User: Which surface of the target, bifunctional protein GAL10 from Elsinoe, does this antibody Fv cover?

Target: MSVENHTINNPKTATWGLQITEADYSKMKGAFEAEDMDQKWEVVTESLSGGQLVVHINRSWTKEDFYILTVAAAKNNEKAVIEKITWENKPNFDTSEEDGKNEAAGLARGLLGCDLEGHPGGWKPSKK

Starting Fv: VH: QVQLQESGPGLVKPSQTLSLTCSFSGFSLSAEGYAAGWIRQPSGKGLEWLAYIWYDDNKLYNPSLKSRLTISKDTSKNQVSLKITSVTAADTAVYFCARATDNGIAYWGQGTLVTVSS VL: DIQMTQSTSSLSASVGDRVTITCRASQRIISFLAWYQQKPGKAVKLLIYYGRSLQSGVPSRFSGSGSGTDYTLTISSLQQEDFATYFCQQDFDKPDTFGQGTKLEIK

Backbone model:
Amino acid sequence: MSVENHTINNPKTATWGLQITEADYSKMKGAFEAEDMDQKWEVVTESLSGGQLVVHINRSWTKEDFYILTVAAAKNNEKAVIEKITWENKPNFDTSEEDGKNEAAGLARGLLGCDLEGHPGGWKPSKK
Amino acid sequence: QVQLQESGPGLVKPSQTLSLTCSFSGFSLSAEGYAAGWIRQPSGKGLEWLAYIWYDDNKLYNPSLKSRLTISKDTSKNQVSLKITSVTAADTAVYFCARATDNGIAYWGQGTLVTVSS
Amino acid sequence: DIQMTQSTSSLSASVGDRVTITCRASQRIISFLAWYQQKPGKAVKLLIYYGRSLQSGVPSRFSGSGSGTDYTLTISSLQQEDFATYFCQQDFDKPDTFGQGTKLEIK
Repeated sequence: MSVENHTINNPKTATWGLQITEADYSKMKGAFEAEDMDQKWEVVTESLSGGQLVVHINRSWTKEDFYILTVAAAKNNEKAVIEKITWENKPNFDTSEEDGKNEAAGLARGLLGCDLEGHPGGWKPSKK
Repeated sequence: QVQLQESGPGLVKPSQTLSLTCSFSGFSLSAEGYAAGWIRQPSGKGLEWLAYIWYDDNKLYNPSLKSRLTISKDTSKNQVSLKITSVTAADTAVYFCARATDNGIAYWGQGTLVTVSS
Repeated sequence: DIQMTQSTSSLSASVGDRVTITCRASQRIISFLAWYQQKPGKAVKLLIYYGRSLQSGVPSRFSGSGSGTDYTLTISSLQQEDFATYFCQQDFDKPDTFGQGTKLEIK
């Protein structure tokens, strides 16, 4: 699937610096497409040189991007890290950096099964 | 201007198949990013989504009804159809066709009443 | 499935009043919520999408607010034509689900 270069329409960007486990990194790398059309969200991941990931969390029908995460792979005893987040801040909304991070964390947990235990905010999926 | 018009049988007997058709004008069923579909409302009750069909013919059904539903489209006639098999009195409702994105359902038909009765 | 609850089934108000209608989701839906107006015999009308975005052609007296699980539709100055039933709907996750509706009766 091509990542149409749907940039976030009203972007806000922040550093994150969230260290993540190798398990979480692997889940982000694996990408998540809406394989049946009853899903509302998908995750599309570009793998770049050096193990860098660009993770797009978007709506599955319109492909509208709501969150983009830039992730660096683990190296030399350093854990993988989510370096940066860009999130959608629609006109007349005031989506804070904290809200954007919490929303992206919740979606990564629910869609990809990530733990993101180093990030206390955001919802966690209920068990099946 | 986008308009949707339902057509249905009015009265259907129990155990029969209910067939509905929605005609679209001012909008092509081939347009990307949109779904056409059906929502129903029993008398005095809430709205219940039934099915969507996408421009590329992908389909989505309400899981509680999936075994009885078939949605299809005829792009050349700009029509979407729904069949519900093995109907009972519980299927008595006003049936709306709709056009949606993942930003809500911007266009609805006026609805057609279908009564399931002996 | 995400349950949508409109705790008030009907309410009465006078022309000119400020009216609020509430809707609660059984889990976070991060503003993926729409409000609809339904009048008997008429096509249902989308008023608000994405929690607070006003649909084209809808009068500015209608507004949406809320976040997380709790959302509100407000009519700032009620008009005669606003007598209707109002439904919320989430489209955050499958399947689309609706509140049972709040009937607004003009006194």

Advisor: It covers a patch of loops and strands edged by a helix. The heavy chain surrounds target Trp61, while the light chain reaches target Trp41, Phe66, Phe93 and Trp123. Both meet target Arg59. Numbering is sequential along each chain. All structures and binding outcomes here are computed, not measured.

User: Heavy-chain Asn58 touches target Met37, and light-chain Phe32 lies against target Trp41, Arg59 and Phe66. Is heavy-chain p.Asn58His/light-chain p.Phe32Ile a poorer binder than the starting parent sequence?

Advisor: Yes, it is predicted to be poorer. Both new residues keep the same neighbours. Isoleucine may cover them less well than a flat ring, but either mutation could be responsible.

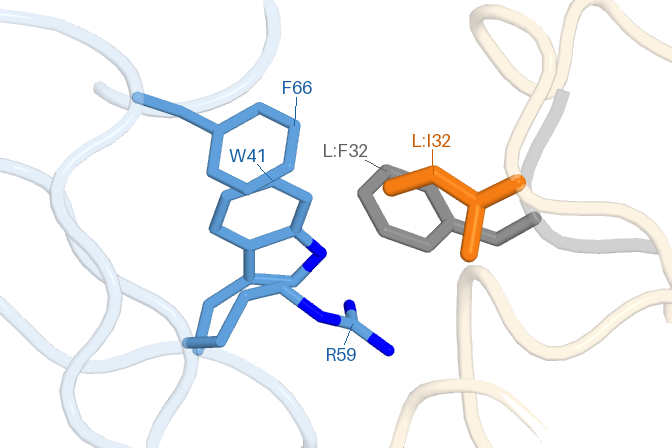
Light-chain p.Phe32Ile, with the old side chain gray, the new one orange, and target Trp41, Arg59 and Phe66 blue. Throughout, dashed lines are the polar contacts of just the one model drawn; the text goes by what most predictions agree on, which may be fewer bonds.

User: Heavy-chain Thr101 grazes target Trp61 and Thr62. Does changing it along with the Met37 contact, in heavy-chain p.Asn58Val/p.Thr101Met, cost any binding?

Advisor: Yes, predicted binding is lost. Valine lets go of Met37, methionine only brushes Trp61, and heavy-chain Asp102 loses its hydrogen bonds to Thr62. The longer methionine may unsettle its loop.

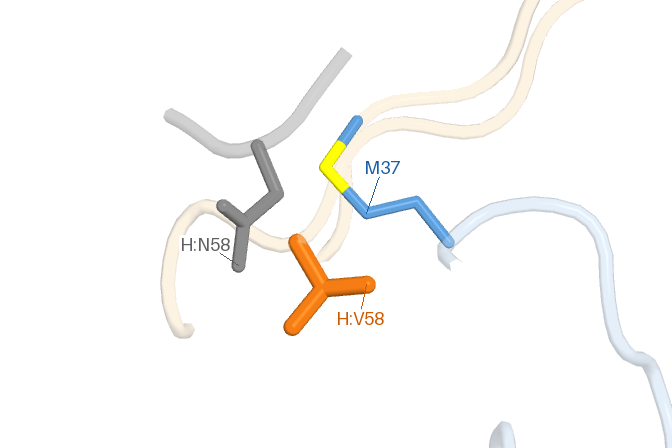
Heavy-chain p.Asn58Val beside target Met37.

User: Heavy-chain Asn103 has no stable contact. Light-chain Phe92 rests on target Trp41 and Leu107, and its backbone hydrogen-bonds to target Trp41 and Arg59. How does heavy-chain p.Asn103Tyr/light-chain p.Phe92Leu stack up against the parent sequence?

Advisor: Far behind it in predicted binding. The mutant cannot be placed reliably on the target, so contacts cannot explain the drop.

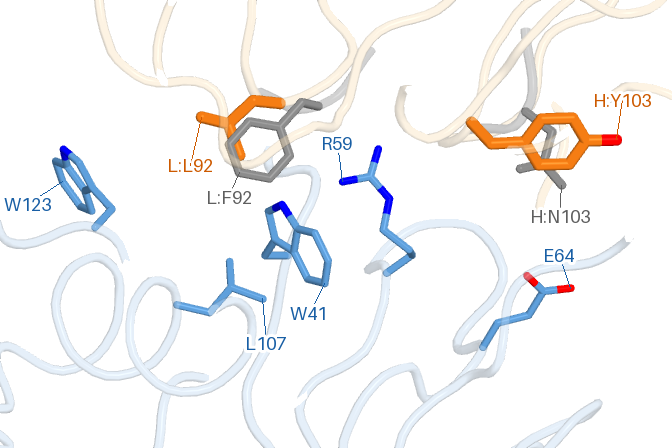
Heavy-chain p.Asn103Tyr/light-chain p.Phe92Leu with target Trp41, Arg59, Glu64 and Leu107.

User: What happens to affinity when only that phenylalanine changes, in light-chain p.Phe92Trp?

Advisor: Predicted affinity falls. The pose shifts, and tryptophan keeps target Leu107 but loses the Trp41 contact and the backbone hydrogen bonds. The larger ring probably pushes its own backbone out of position.

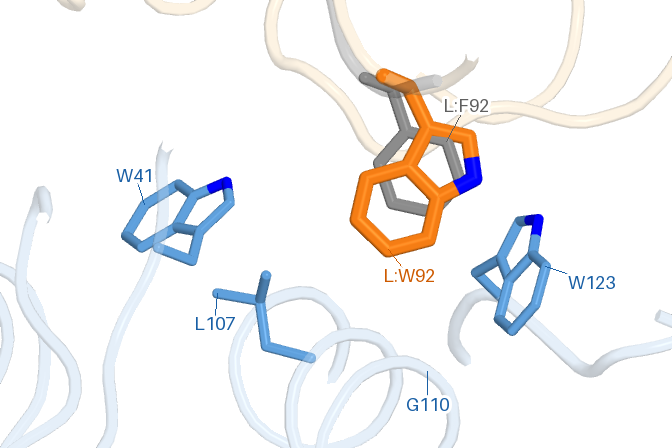
Light-chain p.Phe92Trp near target Trp41 and Leu107, with the old binder laid onto the new pose.

User: Light-chain Asp91 hydrogen-bonds through its backbone to target Arg59. Is light-chain p.Asp91Asn a poorer binder?

Advisor: No, it is predicted to bind better, and it becomes the parent sequence. Asparagine removes a negative charge while keeping a similar shape and the backbone bond. Heavy-chain Asp102 loses its hydrogen bonds to target Thr62, so the contacts do not account for the gain.

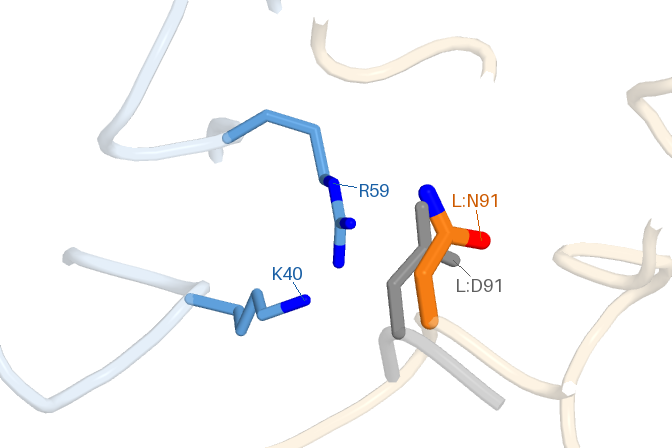
Light-chain p.Asp91Asn with target Lys40 and Arg59.

User: Light-chain Ile30 touches target Glu103 and Trp123, and light-chain Phe32 still covers target Trp41, Arg59 and Phe66. Does light-chain p.Ile30His/p.Phe32Trp cost us anything?

Advisor: Yes, a great deal of predicted binding, and no dependable pose emerges. A polar ring or a bulkier one may fit this largely aromatic surface badly, though their effects cannot be separated.

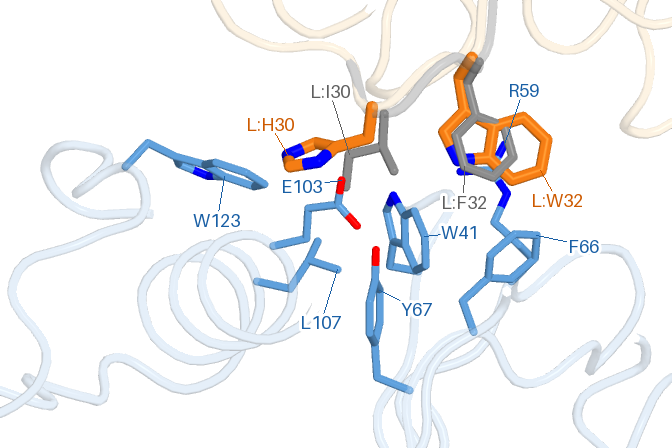
Light-chain p.Ile30His/p.Phe32Trp laid onto the earlier pose, with target Trp41, Arg59, Phe66 and Trp123.

User: Heavy-chain Leu60 sits against target Asp38 and Trp61. How does heavy-chain p.Leu60Asn compare with the parent sequence?

Advisor: Far behind it in modelled binding, with its placement uncertain. Asparagine is close to leucine in size but polar, which suggests that Trp61 needs a hydrophobic neighbour here.

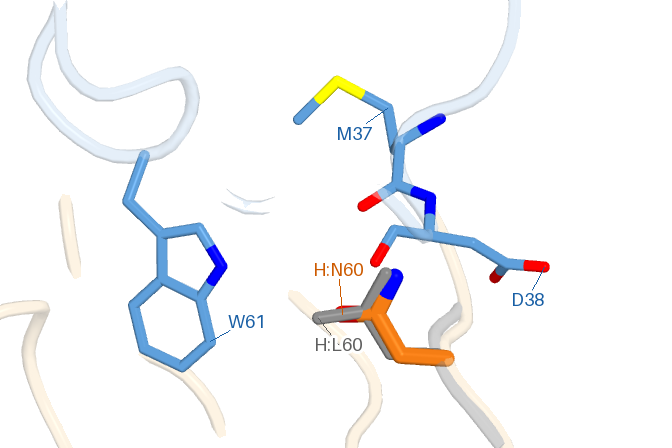
Heavy-chain p.Leu60Asn laid onto the earlier pose, near target Met37, Asp38 and Trp61.

User: Heavy-chain Trp54 contacts target Trp61, and light-chain Ser31 contacts target Phe93. What happens to affinity with heavy-chain p.Trp54Leu/light-chain p.Ser31Tyr?

Advisor: Computed affinity rises, and both mutations join the parent sequence. Leucine retains Trp61, while tyrosine spans target Phe66 and Phe93. Heavy-chain Asp102 trades its salt bridge with target Arg59 for hydrogen bonds involving backbone atoms, to target Arg59, Trp61 and Thr62. Broader aromatic packing plausibly helps, but this mutant isolates neither change.

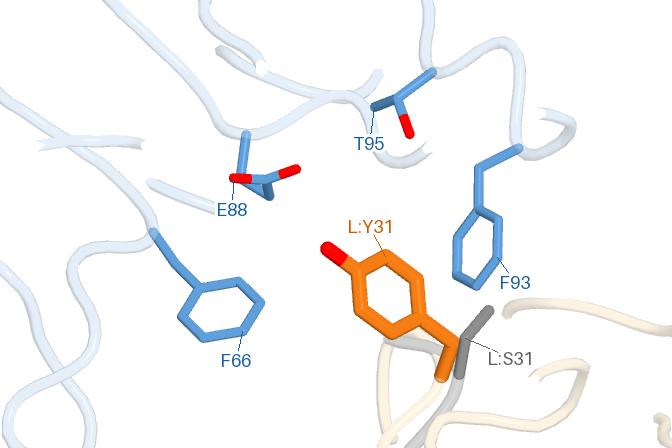
Light-chain p.Ser31Tyr with target Phe66 and Phe93.

User: Light-chain Arg28 leans on target Trp123, while light-chain Pro95 has no lasting contact. Is light-chain p.Arg28Met/p.Pro95Tyr a poorer binder?

Advisor: No, it is a better one in the predictions, and both mutations carry forward. Methionine stays on Trp123, and tyrosine makes no steady contact. Target Lys40 gains packing from heavy-chain Asp102 and a hydrogen bond from the backbone of light-chain Asp93. An uncharged partner may suit Trp123, or replacing proline may let the loop settle.

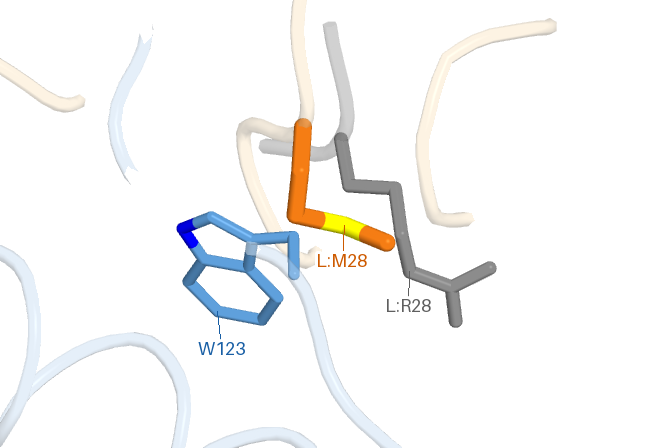
Light-chain p.Arg28Met beside target Trp123.

User: Heavy-chain Tyr55 skims target Trp61 and Lys63. Light-chain Tyr50 hydrogen-bonds to target Glu64 and touches target Phe66, Lys90 and Phe93. Does heavy-chain p.Tyr55Phe/light-chain p.Tyr50Phe cost any binding?

Advisor: No, predicted binding holds, and the parent sequence stays as it is. Light-chain Phe50 loses Glu64 and Phe66 but keeps Lys90 and Phe93, and heavy-chain Phe55 still skims Trp61. Both hydroxyls seem dispensable, although contacts shifting elsewhere may compensate.

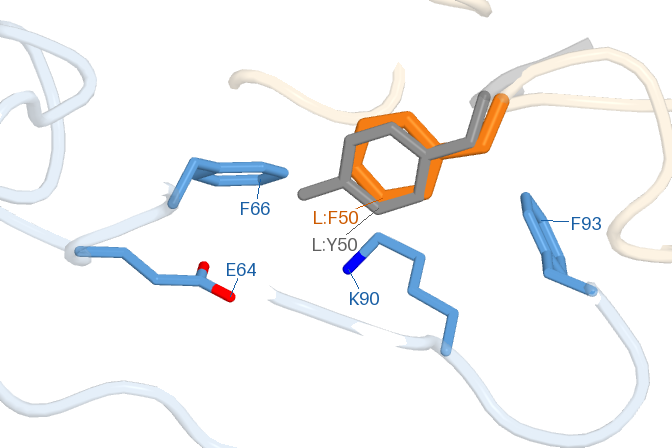
Light-chain p.Tyr50Phe with target Glu64, Phe66, Lys90 and Phe93.

User: Light-chain Arg52 touches target Phe93, and light-chain Asn91 has its backbone bond to target Arg59. How does light-chain p.Arg52Val/p.Asn91Gln stack up?

Advisor: Behind the parent sequence in expected binding. Both contacts persist, but light-chain Ile30 loses target Leu107 and light-chain Tyr50 loses Phe93. Altered side-chain lengths may disturb nearby packing.

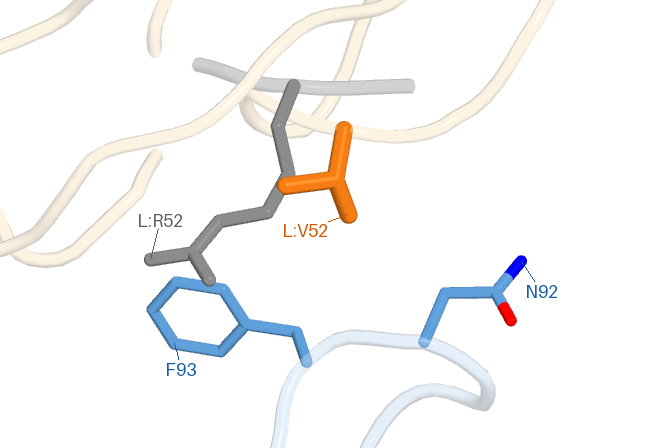
Light-chain p.Arg52Val near target Asn92 and Phe93.

User: Heavy-chain Asp102 now touches target Lys40, Arg59, Trp61 and Thr62, with hydrogen bonds to all but Lys40. Light-chain Phe92 still holds target Trp41, Arg59 and Leu107. What happens to affinity with heavy-chain p.Asp102Val/light-chain p.Phe92Trp?

Advisor: Predicted affinity falls steeply. Valine cannot make the side-chain hydrogen bonds to Trp61 and Thr62, and tryptophan again forfeits its backbone bonds. Tryptophan alone does less harm in an earlier parent sequence, so valine probably adds to the loss.

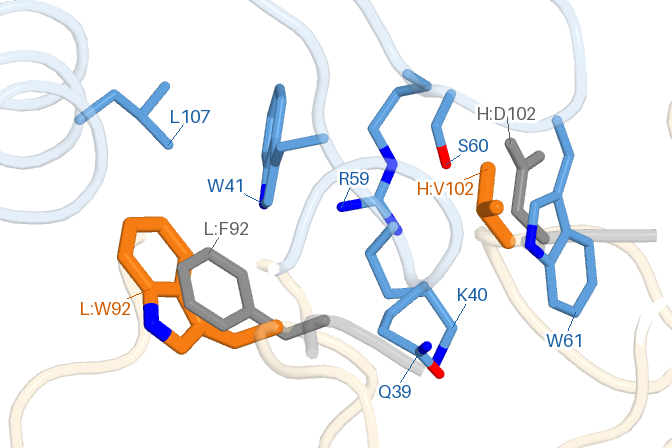
Heavy-chain p.Asp102Val/light-chain p.Phe92Trp with target Lys40, Trp41, Arg59, Trp61 and Leu107.

User: Light-chain Ile30 nestles among target Glu103, Leu107 and Trp123. Is light-chain p.Ile30Trp a poorer binder?

Advisor: Yes, it is predicted to be far poorer. Tryptophan retains only Glu103. This spot beside the helix seems to suit a compact aliphatic side chain, consistent with the earlier histidine-containing mutant.

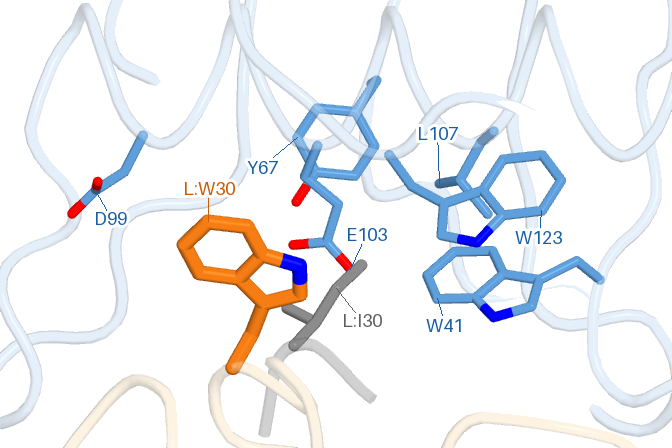
Light-chain p.Ile30Trp with target Glu103, Leu107 and Trp123.

User: Heavy-chain Tyr52 rests on target Trp61, and light-chain Tyr31 spans target Phe66 and Phe93. Does heavy-chain p.Tyr52Phe/light-chain p.Tyr31Val cost us anything?

Advisor: Yes, modelled binding weakens. Phenylalanine keeps Trp61, but valine reaches only Phe93. Losing Phe66 is a plausible cause, though the missing heavy-chain hydroxyl could also matter.

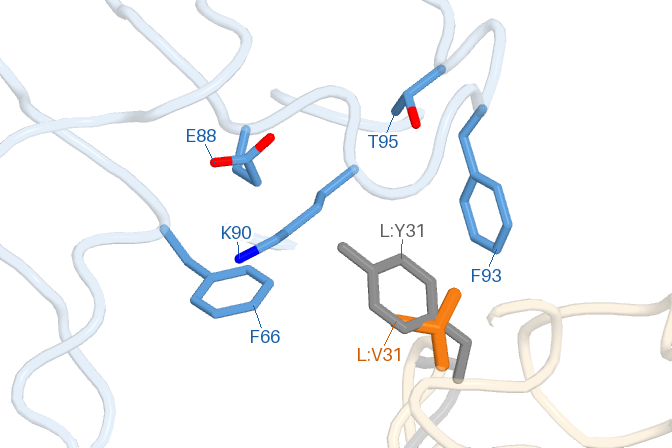
Light-chain p.Tyr31Val with target Phe66 and Phe93.

User: Heavy-chain p.Asp102Tyr/light-chain p.Tyr31Ser replaces that same light-chain tyrosine and the aspartate bonded to target Arg59, Trp61 and Thr62. How does it compare with the parent sequence?

Advisor: Far behind it in predicted binding. Heavy-chain Tyr102 reaches target Glu64 and Phe66 but gives up the aspartate's hydrogen bonds, and serine touches only target Phe93. The bulky ring probably cannot grip the target loop as a small carboxylate does, though both mutations may contribute.

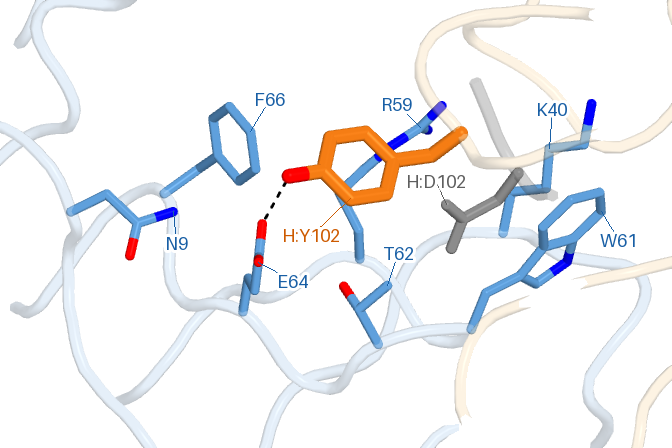
Heavy-chain p.Asp102Tyr with target Arg59, Trp61, Thr62, Glu64 and Phe66.

User: Which design is best overall?

Advisor: The one carrying heavy-chain p.Trp54Leu and light-chain p.Arg28Met/p.Ser31Tyr/p.Asp91Asn/p.Pro95Tyr, which is predicted to bind far better than the start.

Its sequence: VH: QVQLQESGPGLVKPSQTLSLTCSFSGFSLSAEGYAAGWIRQPSGKGLEWLAYILYDDNKLYNPSLKSRLTISKDTSKNQVSLKITSVTAADTAVYFCARATDNGIAYWGQGTLVTVSS VL: DIQMTQSTSSLSASVGDRVTITCRASQMIIYFLAWYQQKPGKAVKLLIYYGRSLQSGVPSRFSGSGSGTDYTLTISSLQQEDFATYFCQQNFDKYDTFGQGTKLEIK

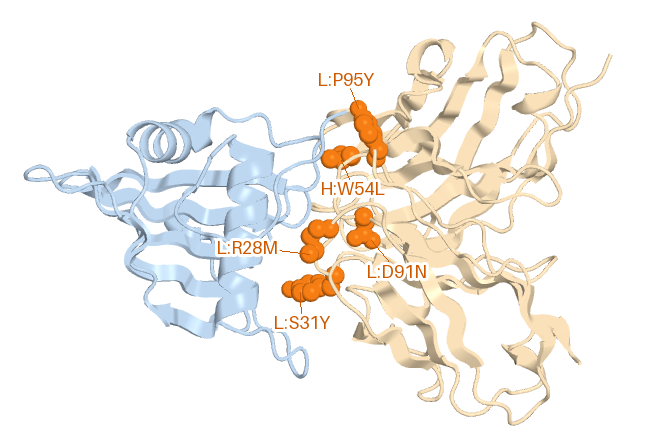
The whole final complex, with the target pale blue, the binder pale orange and the mutated side chains as orange spheres.

User: What does this target want from a binder?

Advisor: Around target Trp61 and Thr62, the predictions favor hydrophobic heavy-chain Leu60 and a small hydrogen-bond acceptor, heavy-chain Asp102. Beside target Trp41 and Leu107, they favor light-chain Phe92 with its backbone bonds intact, and compact light-chain Ile30. Near target Arg59, they prefer neutral asparagine to aspartate at light-chain position 91.

Evidence from paired mutations also points to aromatic light-chain Tyr31 and Phe32 over target Phe66. The main things to avoid are tryptophan at light-chain positions 30 and 92, a polar replacement for heavy-chain Leu60, and probably valine or tyrosine in place of heavy-chain Asp102.